# Single-residue edits to a nanobody against a DUF167 domain-containing protein

The target is a DUF167 domain-containing protein from Chaetomiaceae.

Target sequence: MASRAIWYELAAKQAARNTLFLRCDITTGAPTSRQGIIAITEPAIKISVAAPARERRANHAVVKVLAEALNLRESNVQIIRGIKSRVKTFTAQGWWIDEPGEDRCLRRVLEYLEEARLNGGRRR

Starting nanobody, numbered sequentially along the chain: QVQLVESGGGLVQAGGSLRLSCAASGSNFGRLAFGWYRQAPGKQRELVAAIFVSGLAFYADSVKGRFTLSRDNAKNTVYLQMNSLKPEDTAVYYCNVFSSTDYWGQGTQVTVSS

In silico complex, binder last:
Amino acid sequence: MASRAIWYELAAKQAARNTLFLRCDITTGAPTSRQGIIAITEPAIKISVAAPARERRANHAVVKVLAEALNLRESNVQIIRGIKSRVKTFTAQGWWIDEPGEDRCLRRVLEYLEEARLNGGRRR
Amino acid sequence: QVQLVESGGGLVQAGGSLRLSCAASGSNFGRLAFGWYRQAPGKQRELVAAIFVSGLAFYADSVKGRFTLSRDNAKNTVYLQMNSLKPEDTAVYYCNVFSSTDYWGQGTQVTVSS
Repeated sequence: MASRAIWYELAAKQAARNTLFLRCDITTGAPTSRQGIIAITEPAIKISVAAPARERRANHAVVKVLAEALNLRESNVQIIRGIKSRVKTFTAQGWWIDEPGEDRCLRRVLEYLEEARLNGGRRR
Repeated sequence: QVQLVESGGGLVQAGGSLRLSCAASGSNFGRLAFGWYRQAPGKQRELVAAIFVSGLAFYADSVKGRFTLSRDNAKNTVYLQMNSLKPEDTAVYYCNVFSSTDYWGQGTQVTVSS
């Protein structure tokens, strides 16, 4: 079994793209200054967003947080599970995810998420 | 800034175990993720394992199930328990802050004989 919070699927066909999967645990209604990656844990990436606990607004806010953290466009990040749940699964695709090497990709994901966690909120 | 010192390397027969230590001095240990890296002769340095503030650990495929990473915030130390060692694990092992590549210590040599 891959990591419970973060896993990777290699493209099955030449035209398909590699896909990164992220399981997140979302807290809504946070101050805007505290929106971001809160913790990287075994079952989930903990994320806090300022958006209210409304399905569309909360999900979109998380897409923005993830896209910024992973250096991807928002269009490259999509929710695929847990649309109405605090625990949600997102997919991500992009040029650095398409490069060969699962371990390299997972390392970069973790580097990006940790950097975002350290730089979140008021911390520079 | 954090200064890091590796220790615990040595010579061991295949199938054996070693425990590496990474002692940190300076502030902010408890807020940082740390990684163990290794470099075999003629190869580039590679990430072996990383441990986050939450206690989550990531392992390279080549060491999964054999290596265990832990941290002791009271002692400002990260440990790498290496079991079922193979000759392919022979390398100089380094520790570092996970999101930093600027400083590398001397490392600690691990040699696994058949």

All structures and binding effects described here are computed predictions, not measurements.

## Trial 1: F98Q

Where F98Q is made, predicted affinity falls sharply below that of the parent (the best design so far, here the starting nanobody). In the binder's CDR3, Phe98 rests against the target's helical residues Leu110, Glu111 and Glu114. With glutamine, no reliable binding mode emerges, suggesting that a flexible amide cannot replace the ring's broad nonpolar face.

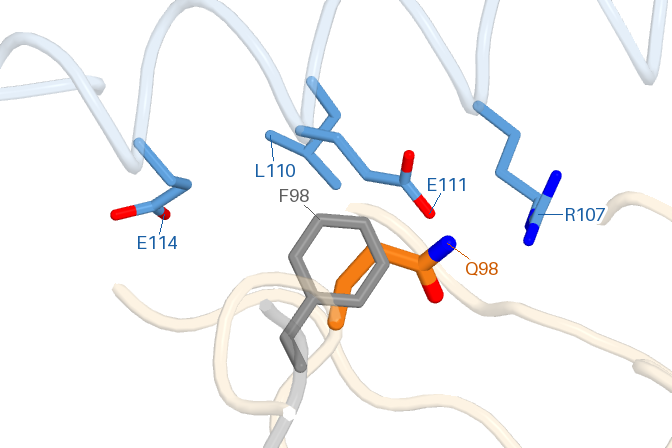
F98Q near target Leu110, Glu111 and Glu114, with the old side chain in gray, the new one in orange and target residues in blue. Only one of the repeated predictions is pictured each time, with dashes for its possible hydrogen bonds; a bond that most other predictions lack is treated as absent in the text.

## Trial 2: S54T

S54T appears to have little effect on predicted binding, and the parent is retained. Ser54, in CDR2, hydrogen-bonds to the backbone of target Ile40 and contacts Thr41, both in a strand. With the extra methyl group, the binder settles differently, and Thr54 hydrogen-bonds to target Asp103 instead. The similar outcome therefore does not show that threonine fits the original site.

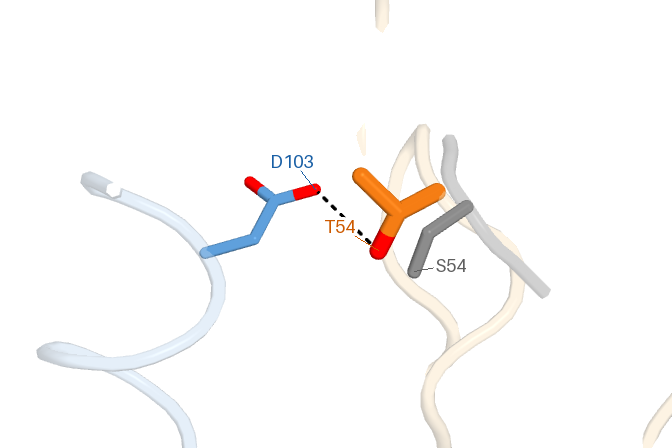
S54T beside target Asp103, with the old binder superimposed on the new pose.

## Trial 3: F98L

The F98L variant is predicted to associate with the target far less readily than the parent. Leucine keeps this CDR3 position hydrophobic, yet the binder cannot be placed with confidence. Covering target Leu110 and the neighboring glutamates may require the size or flatness of phenylalanine as well as its hydrophobicity.

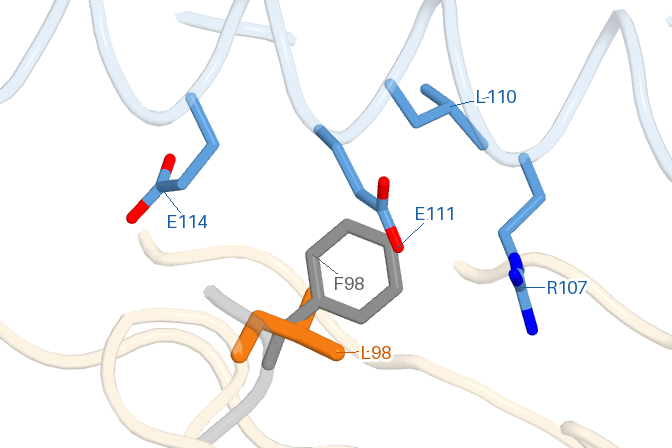
F98L overlaid on the parent's pose, near target Leu110, Glu111 and Glu114.

## Trial 4: L56R

L56R probably gives a much worse binder, according to the prediction. Leu56, in CDR2, lies against target Ile40, Thr41 and Glu42, where the strand runs into a loop. Although arginine could in principle pair with Glu42, no dependable complex results. The nonpolar contact seems to matter more than a complementary charge.

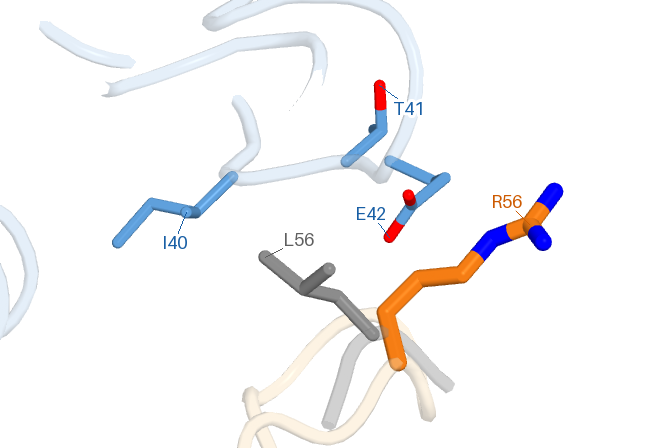
L56R overlaid on the parent's pose, near target Ile40, Thr41 and Glu42.

## Trial 5: F52K

The F52K form of the binder is expected to grip the target far less tightly. Phe52, in CDR2, spans the target's strand and helix, touching Ile40, Leu110 and Glu114. The lysine variant has no well-defined placement. Burying a charge beside Ile40 and Leu110 plausibly costs more than attraction to Glu114 could return.

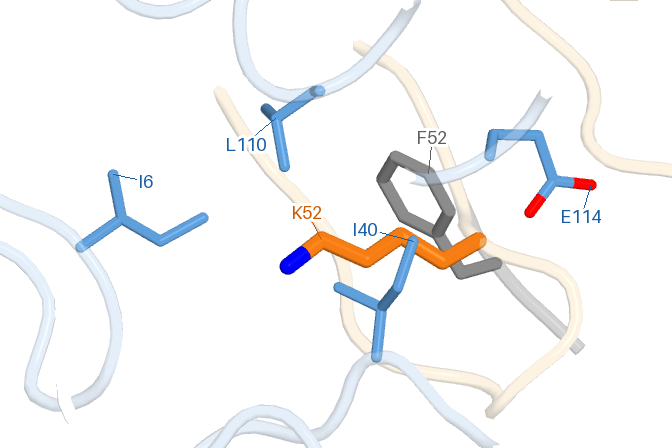
F52K overlaid on the parent's pose, among target Ile6, Ile40, Leu110 and Glu114.

## Trial 6: F52N

Against the parent, F52N is predicted to leave a much poorer binder. Asparagine is uncharged, but it too leaves the bound arrangement uncertain. It is probably too short and polar to replace the ring between target Ile40 and Leu110.

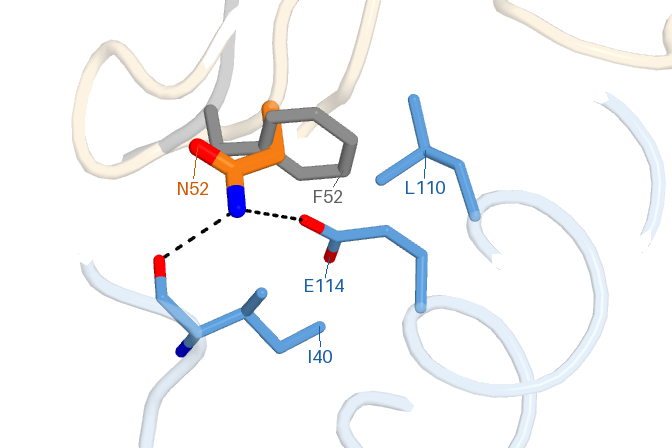
F52N with target Ile40, Leu110 and Glu114.

## Trial 7: L56I

With L56I, computed affinity drops steeply. Isoleucine matches leucine in size and hydrophobicity, but the fit against target Ile40, Thr41 and Glu42 gives way to an unresolved binding mode. Shape may be responsible, since isoleucine branches at the beta carbon, closer to the backbone.

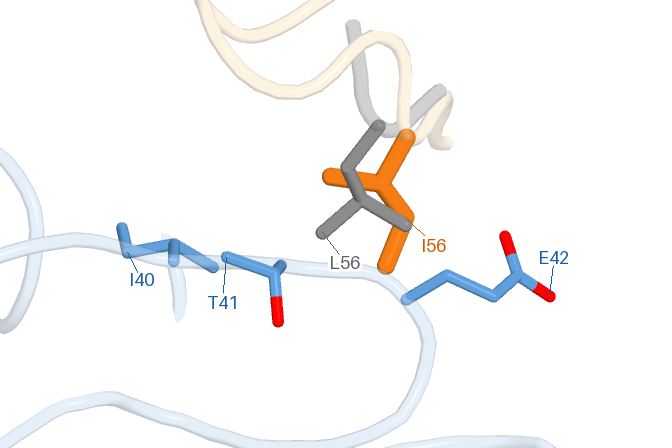
L56I with target Ile40, Thr41 and Glu42.

## Trial 8: A33V

A33V appears to impair modelled binding severely. Ala33, in CDR1, sits against target Glu114, and the valine variant finds no convincing fit. There may be room for little more than a methyl group at this point on the helix.

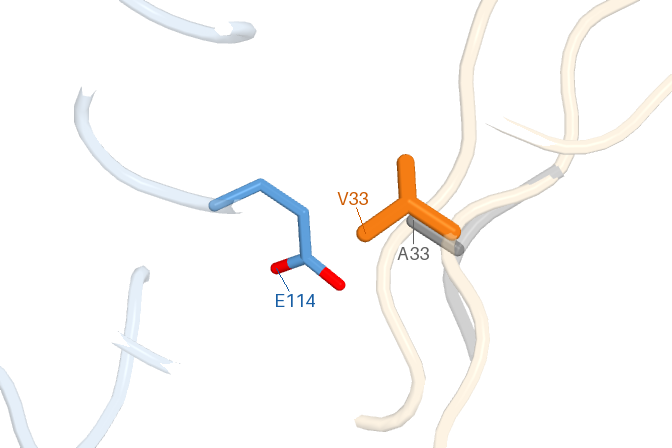
A33V overlaid on the parent's pose, beside target Glu114.

## Trial 9: L56H

The L56H variant is predicted to engage the target much less readily than the parent. Histidine puts a polar ring where leucine meets target Ile40, Thr41 and Glu42, and the binder's position becomes uncertain. Its ring nitrogens may be poorly suited to burial beside Ile40.

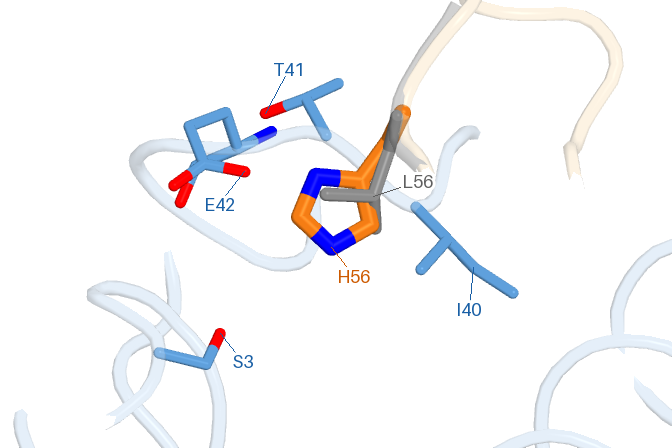
L56H overlaid on the parent's pose, near target Ser3, Ile40, Thr41 and Glu42.

## Trial 10: L56S

The prediction marks L56S as a far worse binder. Ser56 makes no lasting contact in place of leucine's with the target strand and loop, and the binder moves. Binder Ala33 and Phe52 both lose target Glu114, while binder Ser54 loses Thr41. A bulky nonpolar residue at position 56 thus seems to help seat its neighbors.

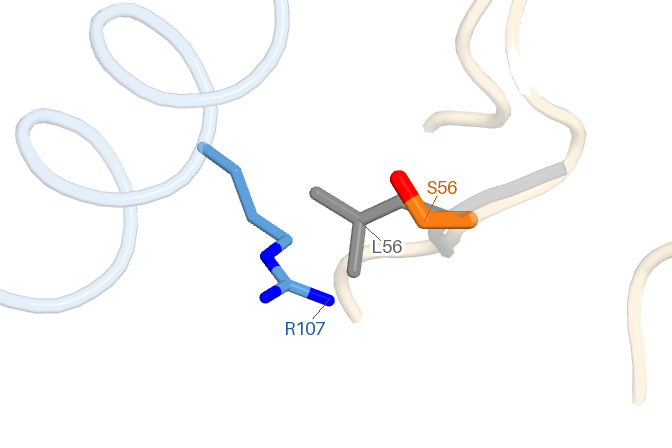
L56S near target Arg107, with the old binder superimposed on the new pose.

## Trial 11: F98N

The F98N form is expected to hold the target much less tightly. No trustworthy complex is obtained once asparagine replaces the ring lying on target Leu110, Glu111 and Glu114. Together with glutamine and leucine, this points to a need for a large aromatic side chain. The starting nanobody remains the parent.

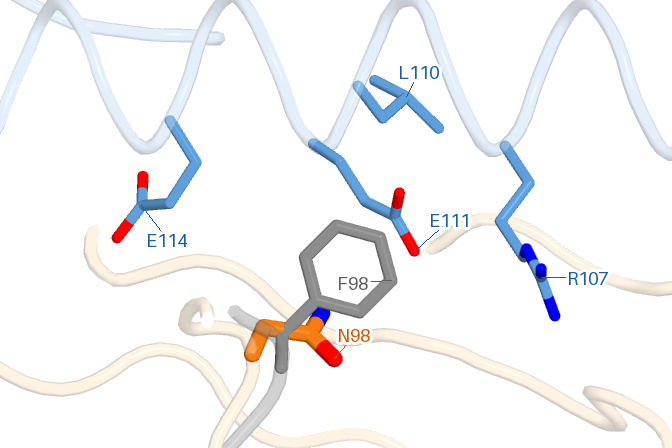
F98N overlaid on the parent's pose, near target Leu110, Glu111 and Glu114.

## Trial 12: T101R

Relative to the parent, T101R is predicted to make a better binder. Neither threonine nor arginine at this CDR3 position contacts the target consistently in this comparison, so direct contacts do not explain the gain. Longer-range attraction to the glutamates of the target helix is one possibility. T101R is carried forward.

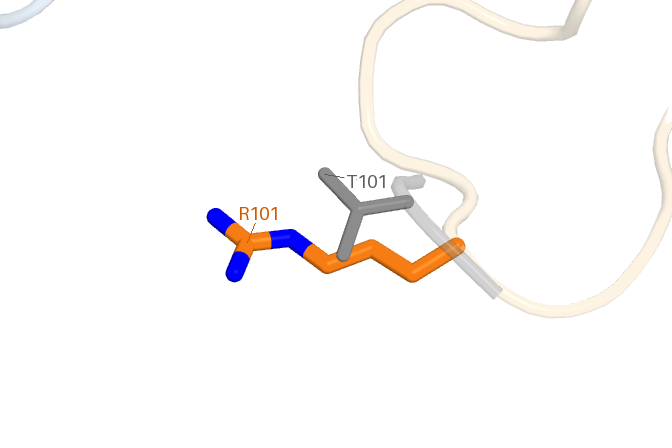
T101R, with no target residue close enough to be drawn.

## Trial 13: F98L

When F98L is made in the T101R parent, predicted affinity again falls sharply. The binder is repositioned, and Leu98 touches target Glu111 and Glu114 but lacks phenylalanine's contact with Leu110. Reaching that hydrophobic residue may be an important part of the ring's role. Phe98 stays.

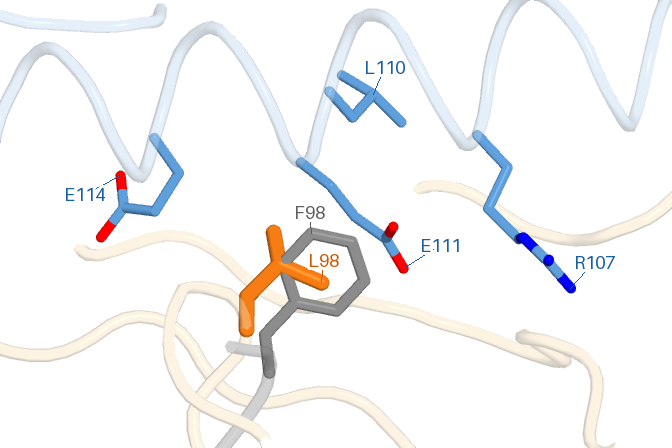
F98L with target Arg107, Leu110, Glu111 and Glu114.

## Trial 14: L56F

L56F appears to improve modelled binding. Phe56 retains leucine's contacts with target Ile40, Thr41 and Glu42 and also reaches Ser3, although the binder's framework residue Asp61 loses its backbone hydrogen bond to target Asp103. A broad nonpolar ring probably covers this surface more fully, without histidine's polarity or isoleucine's beta branch. The parent becomes L56F/T101R.

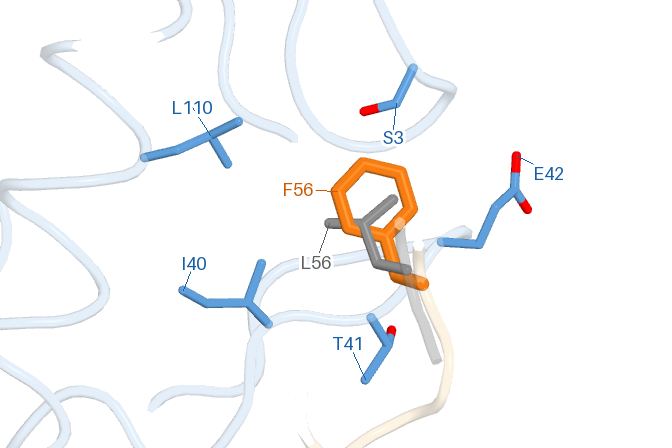
L56F with target Ser3, Ile40, Thr41, Glu42 and Leu110.

## Trial 15: F52I

The F52I variant is computed to associate far less readily than the parent. Although isoleucine is hydrophobic, it leaves the binder without a reliable placement, as lysine and asparagine do. Bridging target Ile40, Leu110 and Glu114 seems to need the reach and flat shape of Phe52, which is retained.

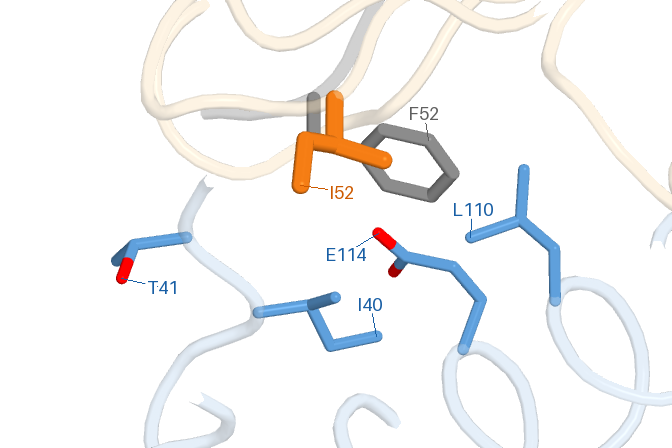
F52I with target Ile40, Thr41, Leu110 and Glu114.

## Trial 16: V53D

By prediction, V53D yields a better binder. Val53, in CDR2, only grazes Arg117 of the target helix, whereas Asp53 forms a salt bridge with it. Binder Leu32 also gains contact with target Leu118, and binder Asp61 recovers its backbone hydrogen bond to Asp103. These gains apparently outweigh any repulsion from binder Arg31, whose positive charge now lies near Arg117. The parent becomes V53D/L56F/T101R.

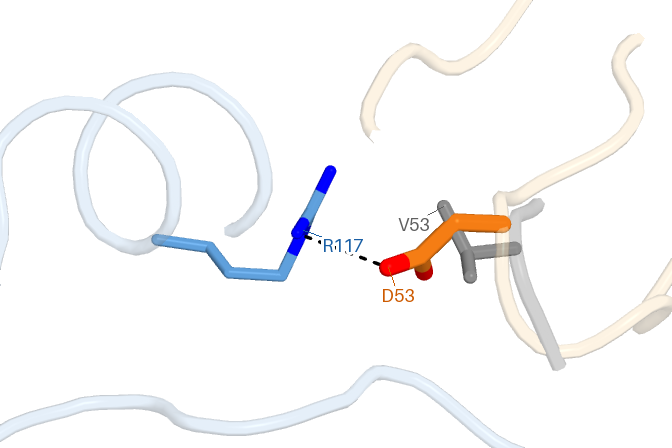
V53D beside target Arg117.

## Trial 17: D53Y

The D53Y form is predicted to grip the target far more weakly. Tyrosine lies against target Arg117 but cannot preserve the salt bridge. Binder Leu32 also parts from target Leu118, and Ser99 in CDR3 from target Glu111. Charge pairing seems more valuable here than added bulk, and Asp53 is kept.

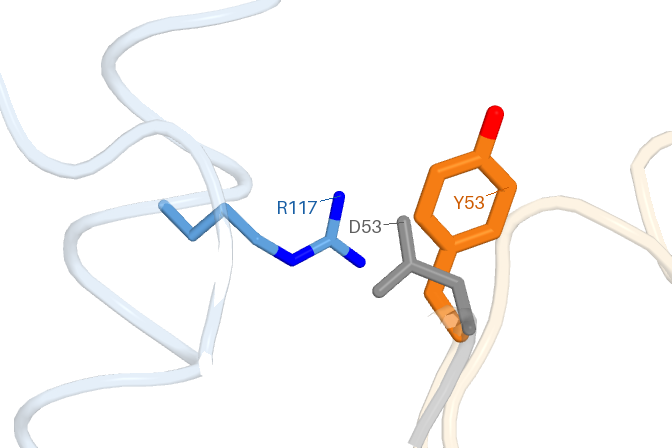
D53Y beside target Arg117.

## Trial 18: F56L

Against the parent, the reversion F56L is predicted to leave a much poorer binder. Both side chains touch target Ile40, Thr41 and Glu42, so the local partners alone do not explain the difference. Elsewhere, binder Asp61 loses its hydrogen bond and packing with target Asp103, and binder Ser99 loses Glu111. New contacts from binder Leu47 and Phe58 to the target's N-terminus apparently do not compensate. The result agrees with trial 14, and Phe56 stays.

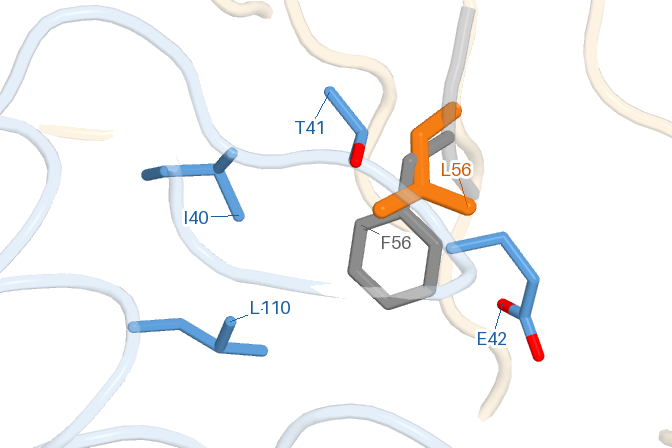
F56L with target Ile40, Thr41, Glu42 and Leu110.

## Trial 19: L32E

Where L32E is made, predicted affinity declines. Leu32, in CDR1, makes a hydrophobic contact with target Leu118, while glutamate only brushes Leu118 and Glu114. Packing is also lost between binder Asp61 and target Asp103, and between binder Ser99 and target Glu111. A carboxylate probably suits neither the nonpolar leucine nor the like-charged glutamate, and the edit is not kept.

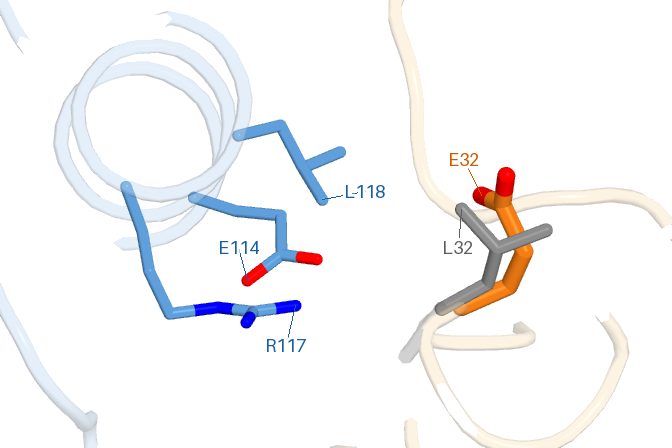
L32E with target Glu114, Arg117 and Leu118.

## Final design: V53D/L56F/T101R

The best design overall carries V53D/L56F/T101R. It is predicted to bind far better than the starting nanobody, and its interface is modelled with confidence.

Final sequence: QVQLVESGGGLVQAGGSLRLSCAASGSNFGRLAFGWYRQAPGKQRELVAAIFDSGFAFYADSVKGRFTLSRDNAKNTVYLQMNSLKPEDTAVYYCNVFSSRDYWGQGTQVTVSS

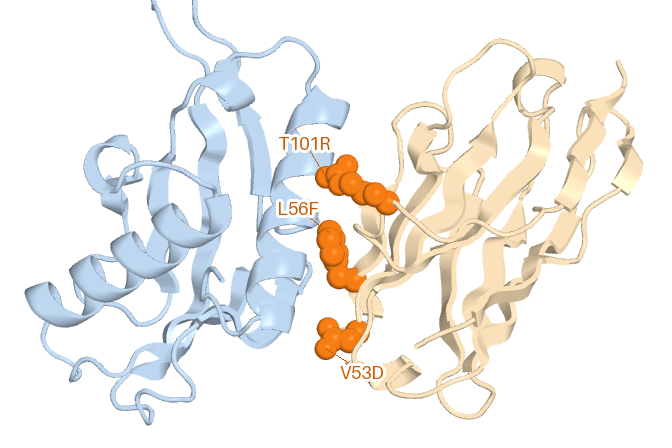
The whole final complex, with the target in pale blue, the binder in pale orange and the V53D/L56F/T101R side chains as orange spheres.

The predictions favor a binder that lays aromatic side chains over the target's strand at Ile40 and its helix around Leu110. Binder Phe52 bridges the two, and Phe98 covers the helix; neither tolerates any replacement tried. Position 56 favors a large nonpolar residue without a beta branch, with phenylalanine ahead of leucine. Nearby, binder position 33 favors small alanine over valine against target Glu114, and position 32 favors leucine over glutamate against target Leu118.

Around this core, the predictions favor complementary charges. Binder Asp53 pairs with target Arg117. Binder Arg101 forms a salt bridge with target Glu111 in the final complex, although that contact is absent when the edit is first made. Binder Ser54 hydrogen-bonds to the target strand, and threonine offers no advantage. Leu47, Phe58, Asp61, Ser99 and Arg31 of the binder also contact the target, but their preferences are untested.

The predictions argue against replacing the central rings with polar, charged or even aliphatic side chains, introducing beta branching at positions 33 or 56, placing an acid at position 32, or giving up the negative charge at position 53.